# Designing a nanobody against an AbiEi family antitoxin

The target is a type IV toxin-antitoxin system AbiEi family antitoxin domain-containing protein from Eubacteriales.

Target sequence: MKRPNYLEQIKKRIDTTEPGTVFIPSDFFDIAEAVKVNIYLNRLTENGELNRIKRGVFAKPRYSNLLNTNVPPRSDDMAKAIARNYGWTVVPCGDTALNMLGLSTQVPTVWLYVSDGPYKTYEADGITLKFKHTDNKNEITAVSYQTALVIQALKALGKENITDKEIRKLSKILSQSEKQKMLAESQRITEWVYGYIKKICVEG

Starting nanobody, numbered sequentially rather than by an antibody scheme: QVQLQESGGGLVQPGGSLRLSCAASGSIFLIDRMGWYRQPPGKQREWVATIREDGIIYYADSVKGRFAISRDNAKNTVYLQMNDLKPEDTAVYYCNARNFFLNSWGQGTQVTVSS

A model of the two together, with the target as the first chain:
């Protein structure tokens, strides 16, 4: 009688991903029951084949030749795994949104997300993830992720500080159909932000 | 929406070389990484190489030293130079592009290494 080798199946799935991939136990529930998945992920962590970031959040080791050490995964990969684990909708905001849209070249040391989940802060080795709660569904869950990101970038620039340069850059990122969708779904957002969305959609 | 189109696959003898291309088009977000995966016959898809927006590159151990990934940002195209090809490199090769919200795949290009 041959028993299923759940540990080998889990290890094989991990081995087929890039370094820095972030996992949660539910990523393996198609292979084994939750109790067994947790046992096997803990064993892989003890063996150095995974790094534990937080309880229930694991990462495939990522080595930096520049630093001669393993480094944590990217902040956005961690944020996505945390959001997946709790069922939160998250959207980058602040300097994070600006960096993602190429409106700033500065790499944040604090990675900010607006979320329908509670306020939370996670810290590791000089990297901070902050999840800020919002009740404003019109700007996060009621719109597509690309629209939500544009809204957050405009808020990060500030009402008085948005120039034609930023408008042109945002307009180049979006196709005509994406602009039409953004206009249609943004009508119930913050008024001055919608004003700039209209400018983005006309510029072109 | 990001569309990915692979090209450059084919039949090659052991020890030979191929260069795969993956052209990205569409979408509103700057892709933060692109990479190559492969699916050998009867096996699951496996990671091959990644190039990140900041230029950092990673390779799977099985291809390190033989494969080289590169990117032409002006064309939104990623290349995989495959040298010293072996029969175990036979697979469908898939291009992958990712950002915070998207994980996009191409349709695949066949690479066959056979005498």
């Amino acid at each position: 009688m041959k028993r299923p080798n759940y540990l080998e199946q889990i290890k094989k799935r991990i081995d087929t991903t890039e370094p820095g991939t972030v996992f949660i136990p539910s990523d393996f529930f198609d292979i084994a029951e939750a109790v067994k998945v947790n046992i096997y992920l803990n064993r892989l962590t003890e063996n150095g084949e995974l790094n534990r970031i937080k309880r229930g959040v694991f990462a495939k080791p990522r080595y930096s030749n520049l630093l001669n050490t393993n480094v944590p995964p990217r902040s956005d990969d961690m944020a996505k795994a945390i959001a997946r684990n709790y069922g939160w909708t998250v959207v980058p905001c602040g300097d994070t949104a600006l960096n993602m849209l190429g409106l700033s070249t500065q790499v944040p040391t604090v990675w900010l997300y607006v979320s329908d989940g509670p306020y939370k802060t996670y810290e590791a080795d000089g990297i901070t993830l902050k999840f800020k709660h919002t009740d404003n569904k019109n700007e996060i869950t009621a719109v597509s992720y690309q629209t939500a990101l544009v809204i957050q970038a405009l808020k990060a620039l500030g009402k008085e500080n948005i120039t034609d340069k930023e408008i042109r850059k945002l307009s180049k990122i979006l196709s005509q159909s994406e602009k039409q969708k953004m206009l249609a779904e943004s009508q119930r957002i913050t008024e001055w932000v919608y004003g700039y969305i209209k400018k983005i959609c006309v510029e072109g | 929406q990001v569309q990915l189109q692979e090209s450059g696959g084919g039949l090659v003898q052991p020890g030979g070389s191929l260069r795969l291309s993956c052209a990205a088009s569409g979408s509103i977000f700057l892709i933060d990484r692109m990479g190559w995966y492969r699916q050998p016959p009867g096996k699951q898809r496996e990671w091959v190489a990644t190039i990140r927006e900041d230029g950092i590159i990673y390779y799977a151990d099985s291809v390190k030293g033989r494969f080289a990934i590169s990117r032409d940002n002006a064309k939104n195209t990623v290349y995989l130079q495959m040298n010293d090809l072996k029969p175990e490199d036979t697979a469908v090769y898939y291009c992958n592009a990712r950002n915070f919200f998207l994980n996009s795949w191409g349709q695949g290009t066949q690479v066959t290494v056979s005498s």

Every structure and every effect on binding described here is predicted by computation, not measured.

## CDR1 and CDR3

What does I28Y/L30K/F101P do to the starting nanobody? Its I28 has no lasting contact, L30 grazes target M100, and F101 rests on target P92 and Y145. The combination is predicted to be tolerated, with no clear gain, so the start remains the parent, the design on which new substitutions are made. Y28 brushes target I173, K30 finds no steady partner, and P101 retains Y145. Binder F100 lets go of target K80, perhaps offset by binder S27 reaching target L174 and S175.

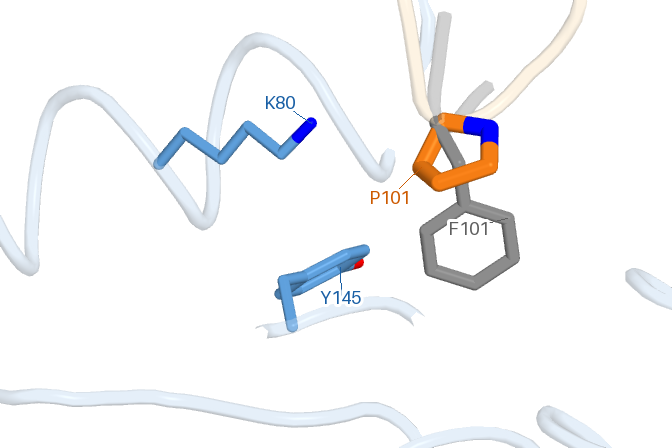
F101P near target K80 and Y145, with the old side chain gray, the new one orange and target residues blue. Dashes in these pictures mark polar contacts in a single prediction; only those that persist from model to model count as bonds in the text.

How does R33N/F101Q fare? Binder R33 forms salt bridges with target E18 and D77, while F101 covers target P92 and Y145. This design is strongly disfavored by the calculation, and no reliable binding mode emerges. Losing the positive charge, the hydrophobic ring or both could be responsible.

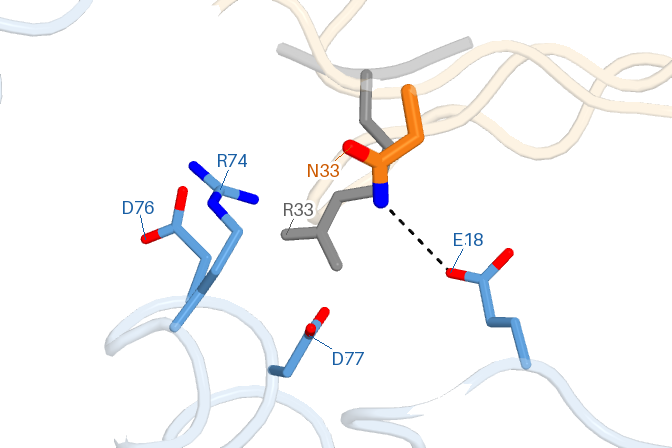
R33N beside target E18, R74, D76 and D77.

What if the only substitution is F101L, replacing the ring on target P92 and Y145 with a smaller hydrophobic group? It is predicted to be damaging, and the nanobody cannot be placed with confidence. Leucine may fit less well in this parent, though there are no dependable contacts to show why.

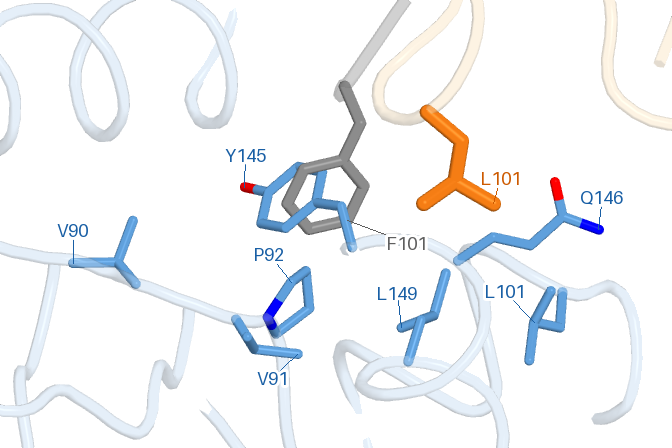
F101L amid target V90, P92, Y145 and L149.

How does F29M affect a side chain that lies against target L101? The calculation treats it as neutral, and the parent stays. M29 moves to target K172 while binder F101 takes up the contact with L101, which may compensate.

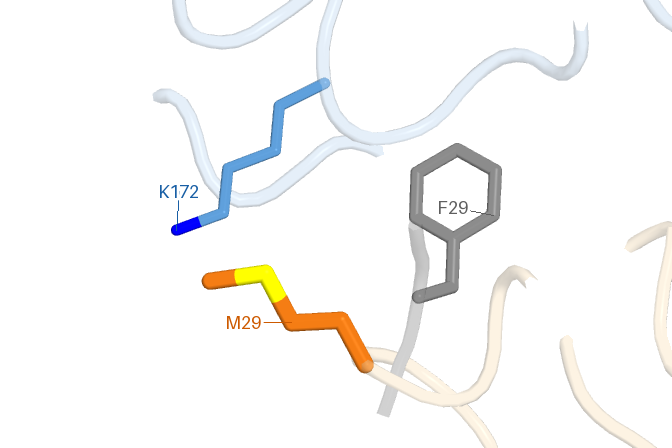
F29M near target K172.

Does I28T matter, at a binder position with no stable partner? It is predicted to be tolerated, without benefit. T28 likewise stays clear of the target, which probably explains the indifference.

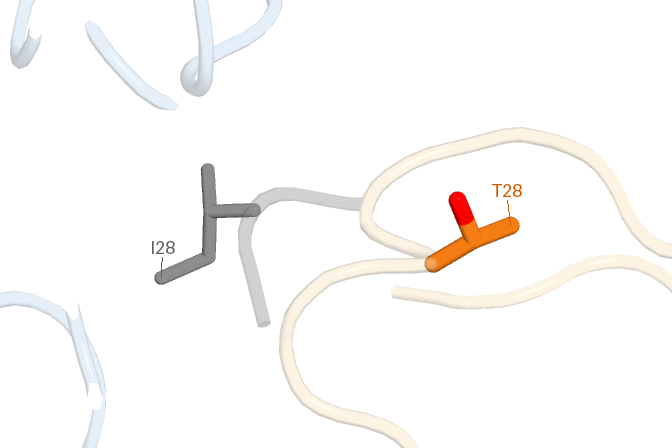
I28T, with no target residue close enough to draw.

What follows from F29S/F100G/F101Y? Binder F29 touches target L101, and F101 touches target P92 and Y145. Between them, F100 lies among target D76, K80, V90, P92, M100 and Y113, with its backbone hydrogen-bonded to K80. The set is predicted to be severely damaging and yields no credible placement. Removing the rings at 29 and 100 while making 101 more polar may leave too little hydrophobic surface, but no single substitution can be blamed.

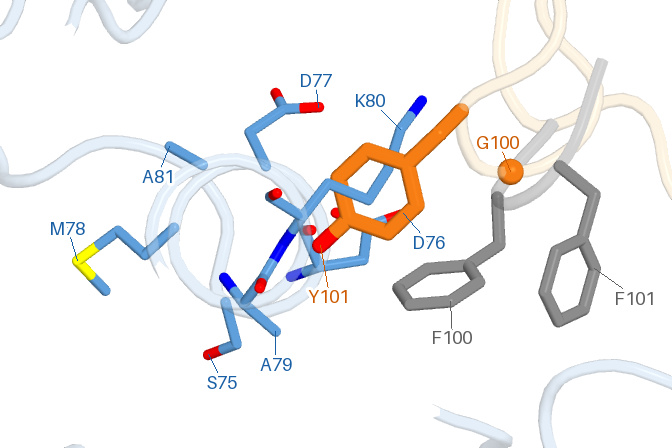
F100G and F101Y near target D76, D77, A79 and K80.

## CDR2 and the neighboring binder loops

What comes of L30Y/I56E, when binder L30 only skims target M100 and I56 has no regular contact? The pair is strongly favored by the calculation and becomes the parent. Y30 lightly touches target N99, M100 and G102. E56 packs against target S64 and L66 and hydrogen-bonds to S64 and the backbone of N65 and L66. A carboxylate can accept hydrogen bonds that isoleucine cannot, so this new attachment is a plausible source of the gain, although E56 is not tested alone.

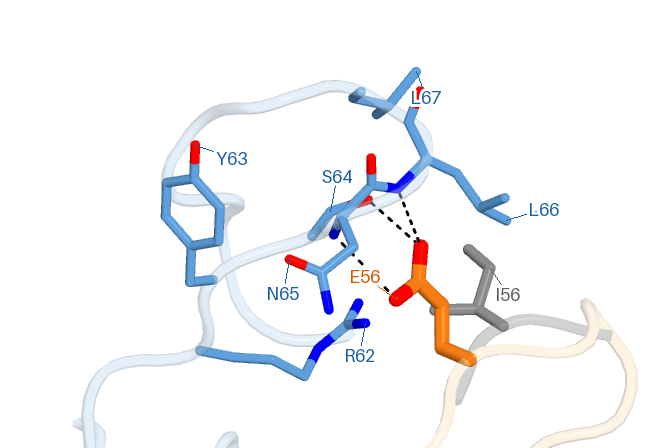
I56E beside the target loop from R62 to L67.

How does this parent respond to S27T/Y58V/F100V? Binder S27 grazes target I173 and E178. Y58 packs against target P19 and R62 and hydrogen-bonds to R62 and the Y63 backbone, while F100 occupies the patch around target V90, P92 and Y113. The design is predicted to be highly damaging. T27 remains peripheral, V58 just reaches P19, and V100 holds only target D76 and M100. Binder E56 also loses its hydrogen bond to target S64. Weakening CDR2 and CDR3 together is a likely cause.

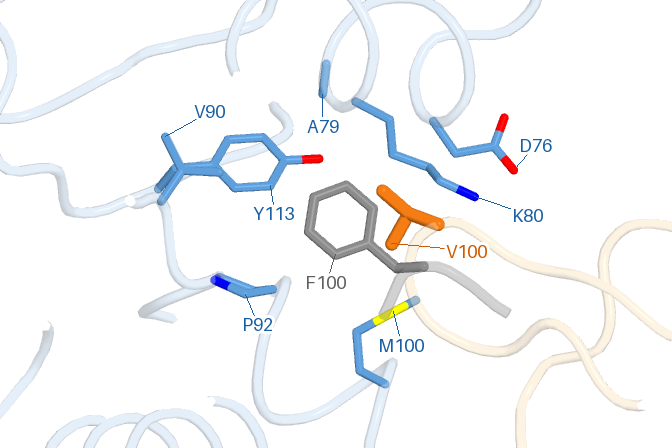
F100V among target D76, K80, V90, P92, M100 and Y113.

What about R98L, given that binder R98 now sits near the like charge of target K80? The predicted result is essentially unchanged, so R98 stays. L98 leans on target R74, the nanobody shifts, and binder F29 leaves target L101 and Q146. Any relief from repulsion may be canceled by the lost packing.

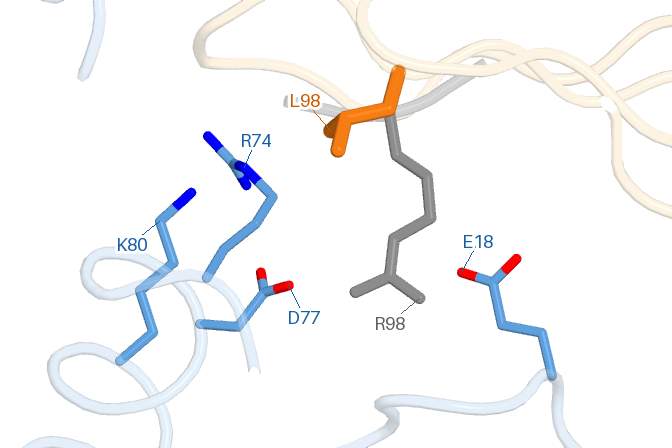
R98L near target E18, R74, D77 and K80.

Where does Y58N/F100M/F101N lead? Binder Y58 engages target P19, R62 and Y63, F100 covers the V90 patch, and F101 now contacts target V91, P92, Y145 and L149. The combination is predicted to be tolerated but brings no advance. Both asparagines touch the target only faintly, while M100 of the binder spans target A79, K80, V90, Y113 and Y145. The nanobody repositions, bringing its Y30 onto target Y145 and Q146. Flexible methionine and this new packing may make up for the missing rings.

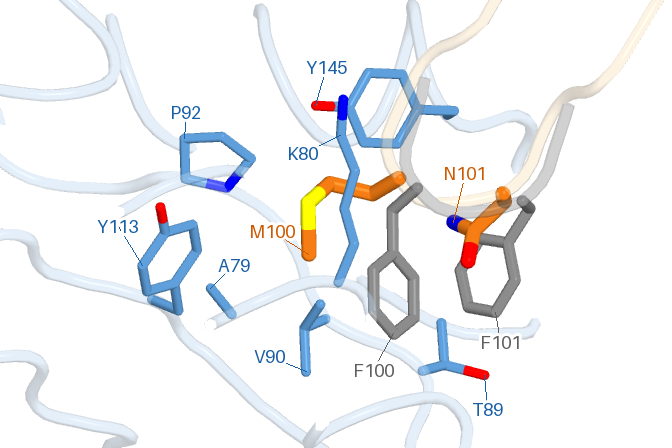
F100M and F101N near target K80, V90, P92, Y113 and Y145.

And F101V alone, which shortens the side chain lying on target V91, P92, Y145 and L149? The calculation neither favors nor disfavors it, and the parent is retained. V101 packs against target Y145 and Q146. The contacts do not explain why valine passes where leucine was damaging, though the parents differ.

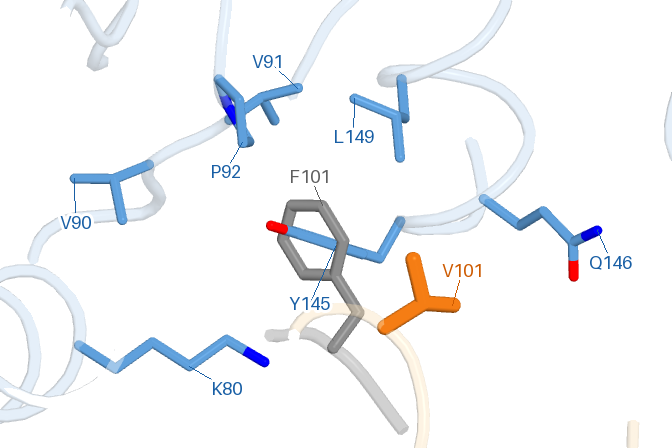
F101V near target P92, Y145, Q146 and L149.

## The target's arginines and hydrophobic surfaces

What is the effect of Y30N/D32W/R52Q? Binder Y30 makes glancing contacts around target M100, and D32 forms a salt bridge with target R74. R52 pairs with target E18 and bonds to the P19 backbone, but lies close to the positive R62 and R74. The design is predicted to be tolerated and does not replace the parent. N30 and W32 have no steady partners, while Q52 hydrogen-bonds to target R62 and the P19 backbone. Reduced repulsion and a new salt bridge from binder D54 to R62 may balance the losses.

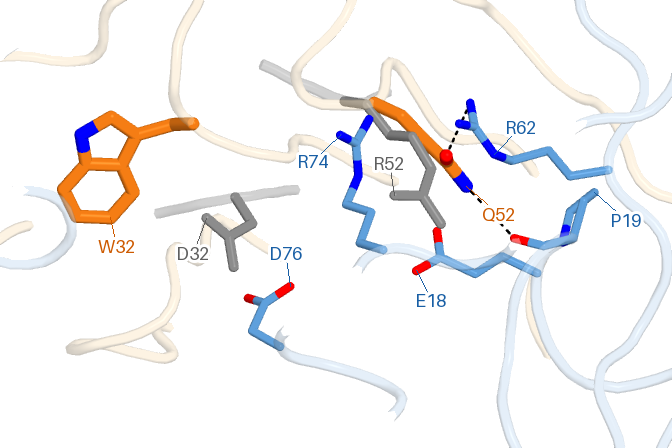
R52Q and D32W near target E18, P19, R62, R74 and D76.

What happens with I28Y/F29T/D32Y? In this parent, I28 touches target I173 and L174, F29 touches target L101, Y145, Q146 and L149, and D32 pairs with target R74. The calculation finds little difference, so the parent stands. Y28 rests on I173, T29 skims it, and Y32 has no lasting contact. The nanobody shifts so that its Y30 and F101 cover target L101, perhaps standing in for F29.

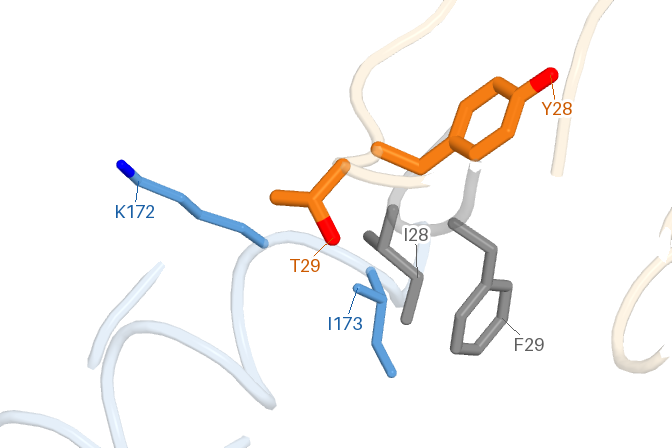
I28Y and F29T beside target K172 and I173.

How does F29Y/F100S/F101I compare, altering the binder rings that cover target L101, V90, P92 and Y145? It is predicted to be tolerated, with nothing gained. Y29 only brushes target G102 and K169. S100 hydrogen-bonds to target R74 and touches target M100, and I101 packs against target L101 and L149. A shifted arrangement, with binder S27 bonding to the backbone of target K172, seems to compensate.

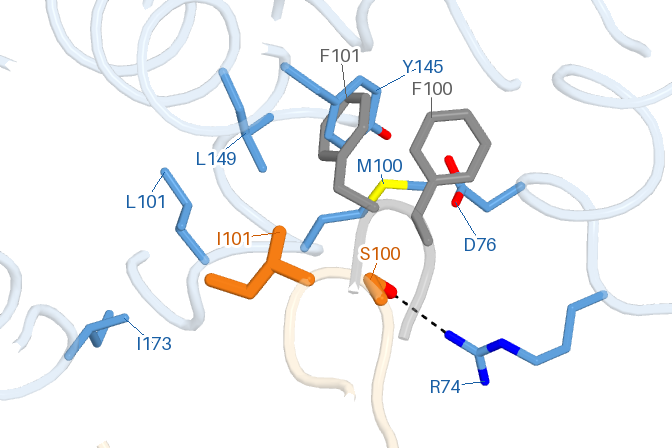
F100S and F101I near target R74, M100, L101 and L149.

What does R52Y/F100G/F101L bring? Binder R52 pairs with target E18 while crowding R62 and R74, F100 fills the patch around target V90 and Y113, and F101 lies toward target Y145 and L149. This design is predicted to be advantageous and becomes the parent. Y52 packs against both arginines without repelling them. G100 makes little contact, but binder L101 now meets target D76, K80, V90, P92, Y113 and Y145, largely taking over from F100. Glycine may give leucine room and backbone freedom that it lacked when F101L stood alone. The contribution of Y52 cannot be separated from that of the loop.

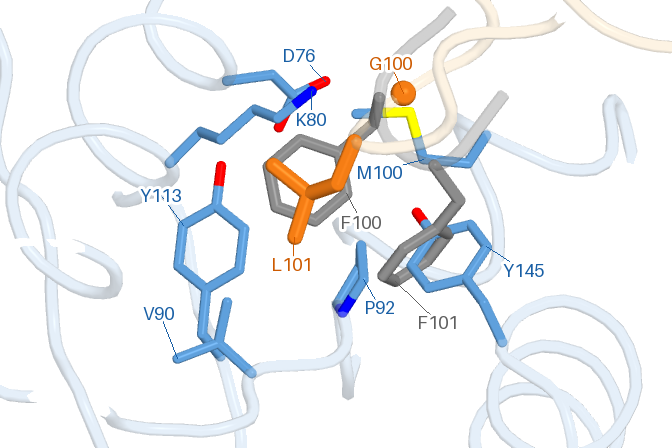
F100G and F101L among target D76, K80, V90, P92, Y113 and Y145.

What does D32F do to a binder residue that packs and forms a salt bridge with target R74? It is disfavored by the calculation. F32 finds no steady partner, so the lost charge pair probably matters here. The tolerated D32W and D32Y also lose it, but they come in a different parent and with other substitutions that may mask the cost.

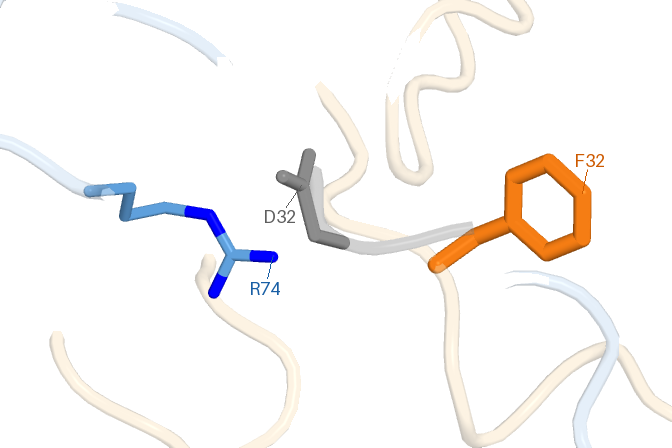
D32F beside target R74.

How about Y52F/E53D, where binder Y52 lies on target R62 and R74 and E53 pairs with R74? The predicted effect is negligible, and the parent is kept. F52 preserves the packing and D53 the salt bridge, suggesting that the ring and the charge matter more than the hydroxyl or the chain length.

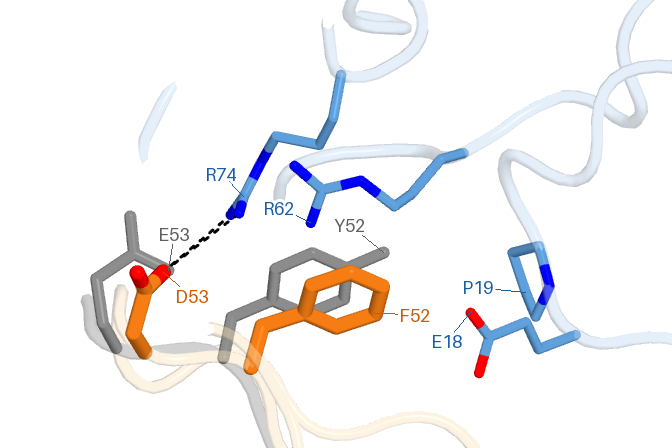
Y52F and E53D near target E18, P19, R62 and R74.

What results from Y30L, restoring the original residue where tyrosine now grazes target R74 and M100? It is favored by the calculation and is carried forward. Binder L30 packs against target L149, and the backbone of binder S27 gains a hydrogen bond to target E178. Leucine seems to fit better alongside the remodeled CDR3. This also hints that E56 drove the earlier gain, though the surroundings have since changed.

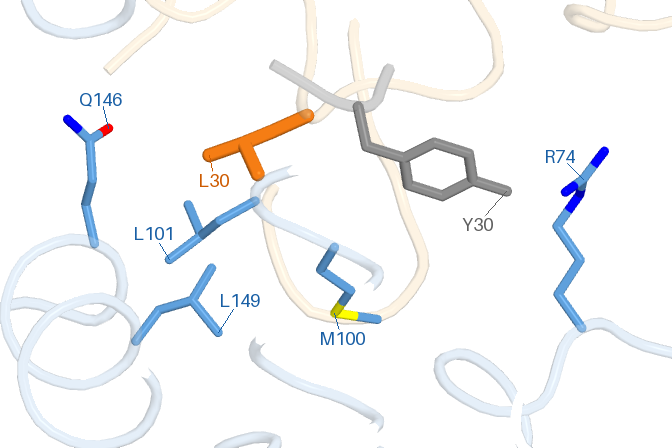
Y30L near target R74, M100, L101, Q146 and L149.

## The interface as a whole

The best design overall differs from the start by R52Y/I56E/F100G/F101L. It is strongly favored over the start by the calculation, and its interface is modeled with confidence.

Its sequence is: QVQLQESGGGLVQPGGSLRLSCAASGSIFLIDRMGWYRQPPGKQREWVATIYEDGEIYYADSVKGRFAISRDNAKNTVYLQMNDLKPEDTAVYYCNARNGLLNSWGQGTQVTVSS

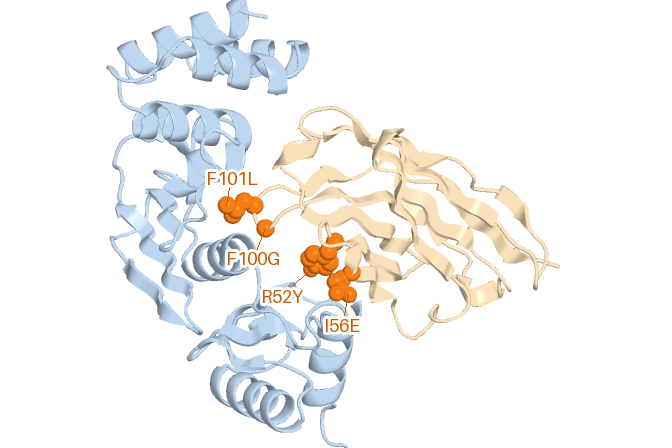
The final complex, with the target pale blue, the binder pale orange and side chains that differ from the start as orange spheres.

The predictions favor a hydrophobic CDR3 side chain on the target patch around P92, Y113 and Y145, best supplied here by binder L101 following G100. Nearby, binder L30 suits target L149, and binder F29 covers target L101 and I173, though it can be replaced.

In CDR2, they favor a hydrogen-bond acceptor such as E56 for the target's S64 to L66 loop, and an uncharged aromatic at 52 against target R62 and R74. The best design also keeps Y58 on target P19 and R62, acidic D32, E53 and D54 facing the target's arginines, and R33 paired with target E18 and D77. Framework W47, never varied, holds target T16 to P19.

The predictions argue against giving up the salt bridge at binder position 32 without compensation, shrinking 58 and 100 to valine together, or removing hydrophobic CDR3 contacts that no neighbor can take over. They favor choosing binder positions 100 and 101 as a pair.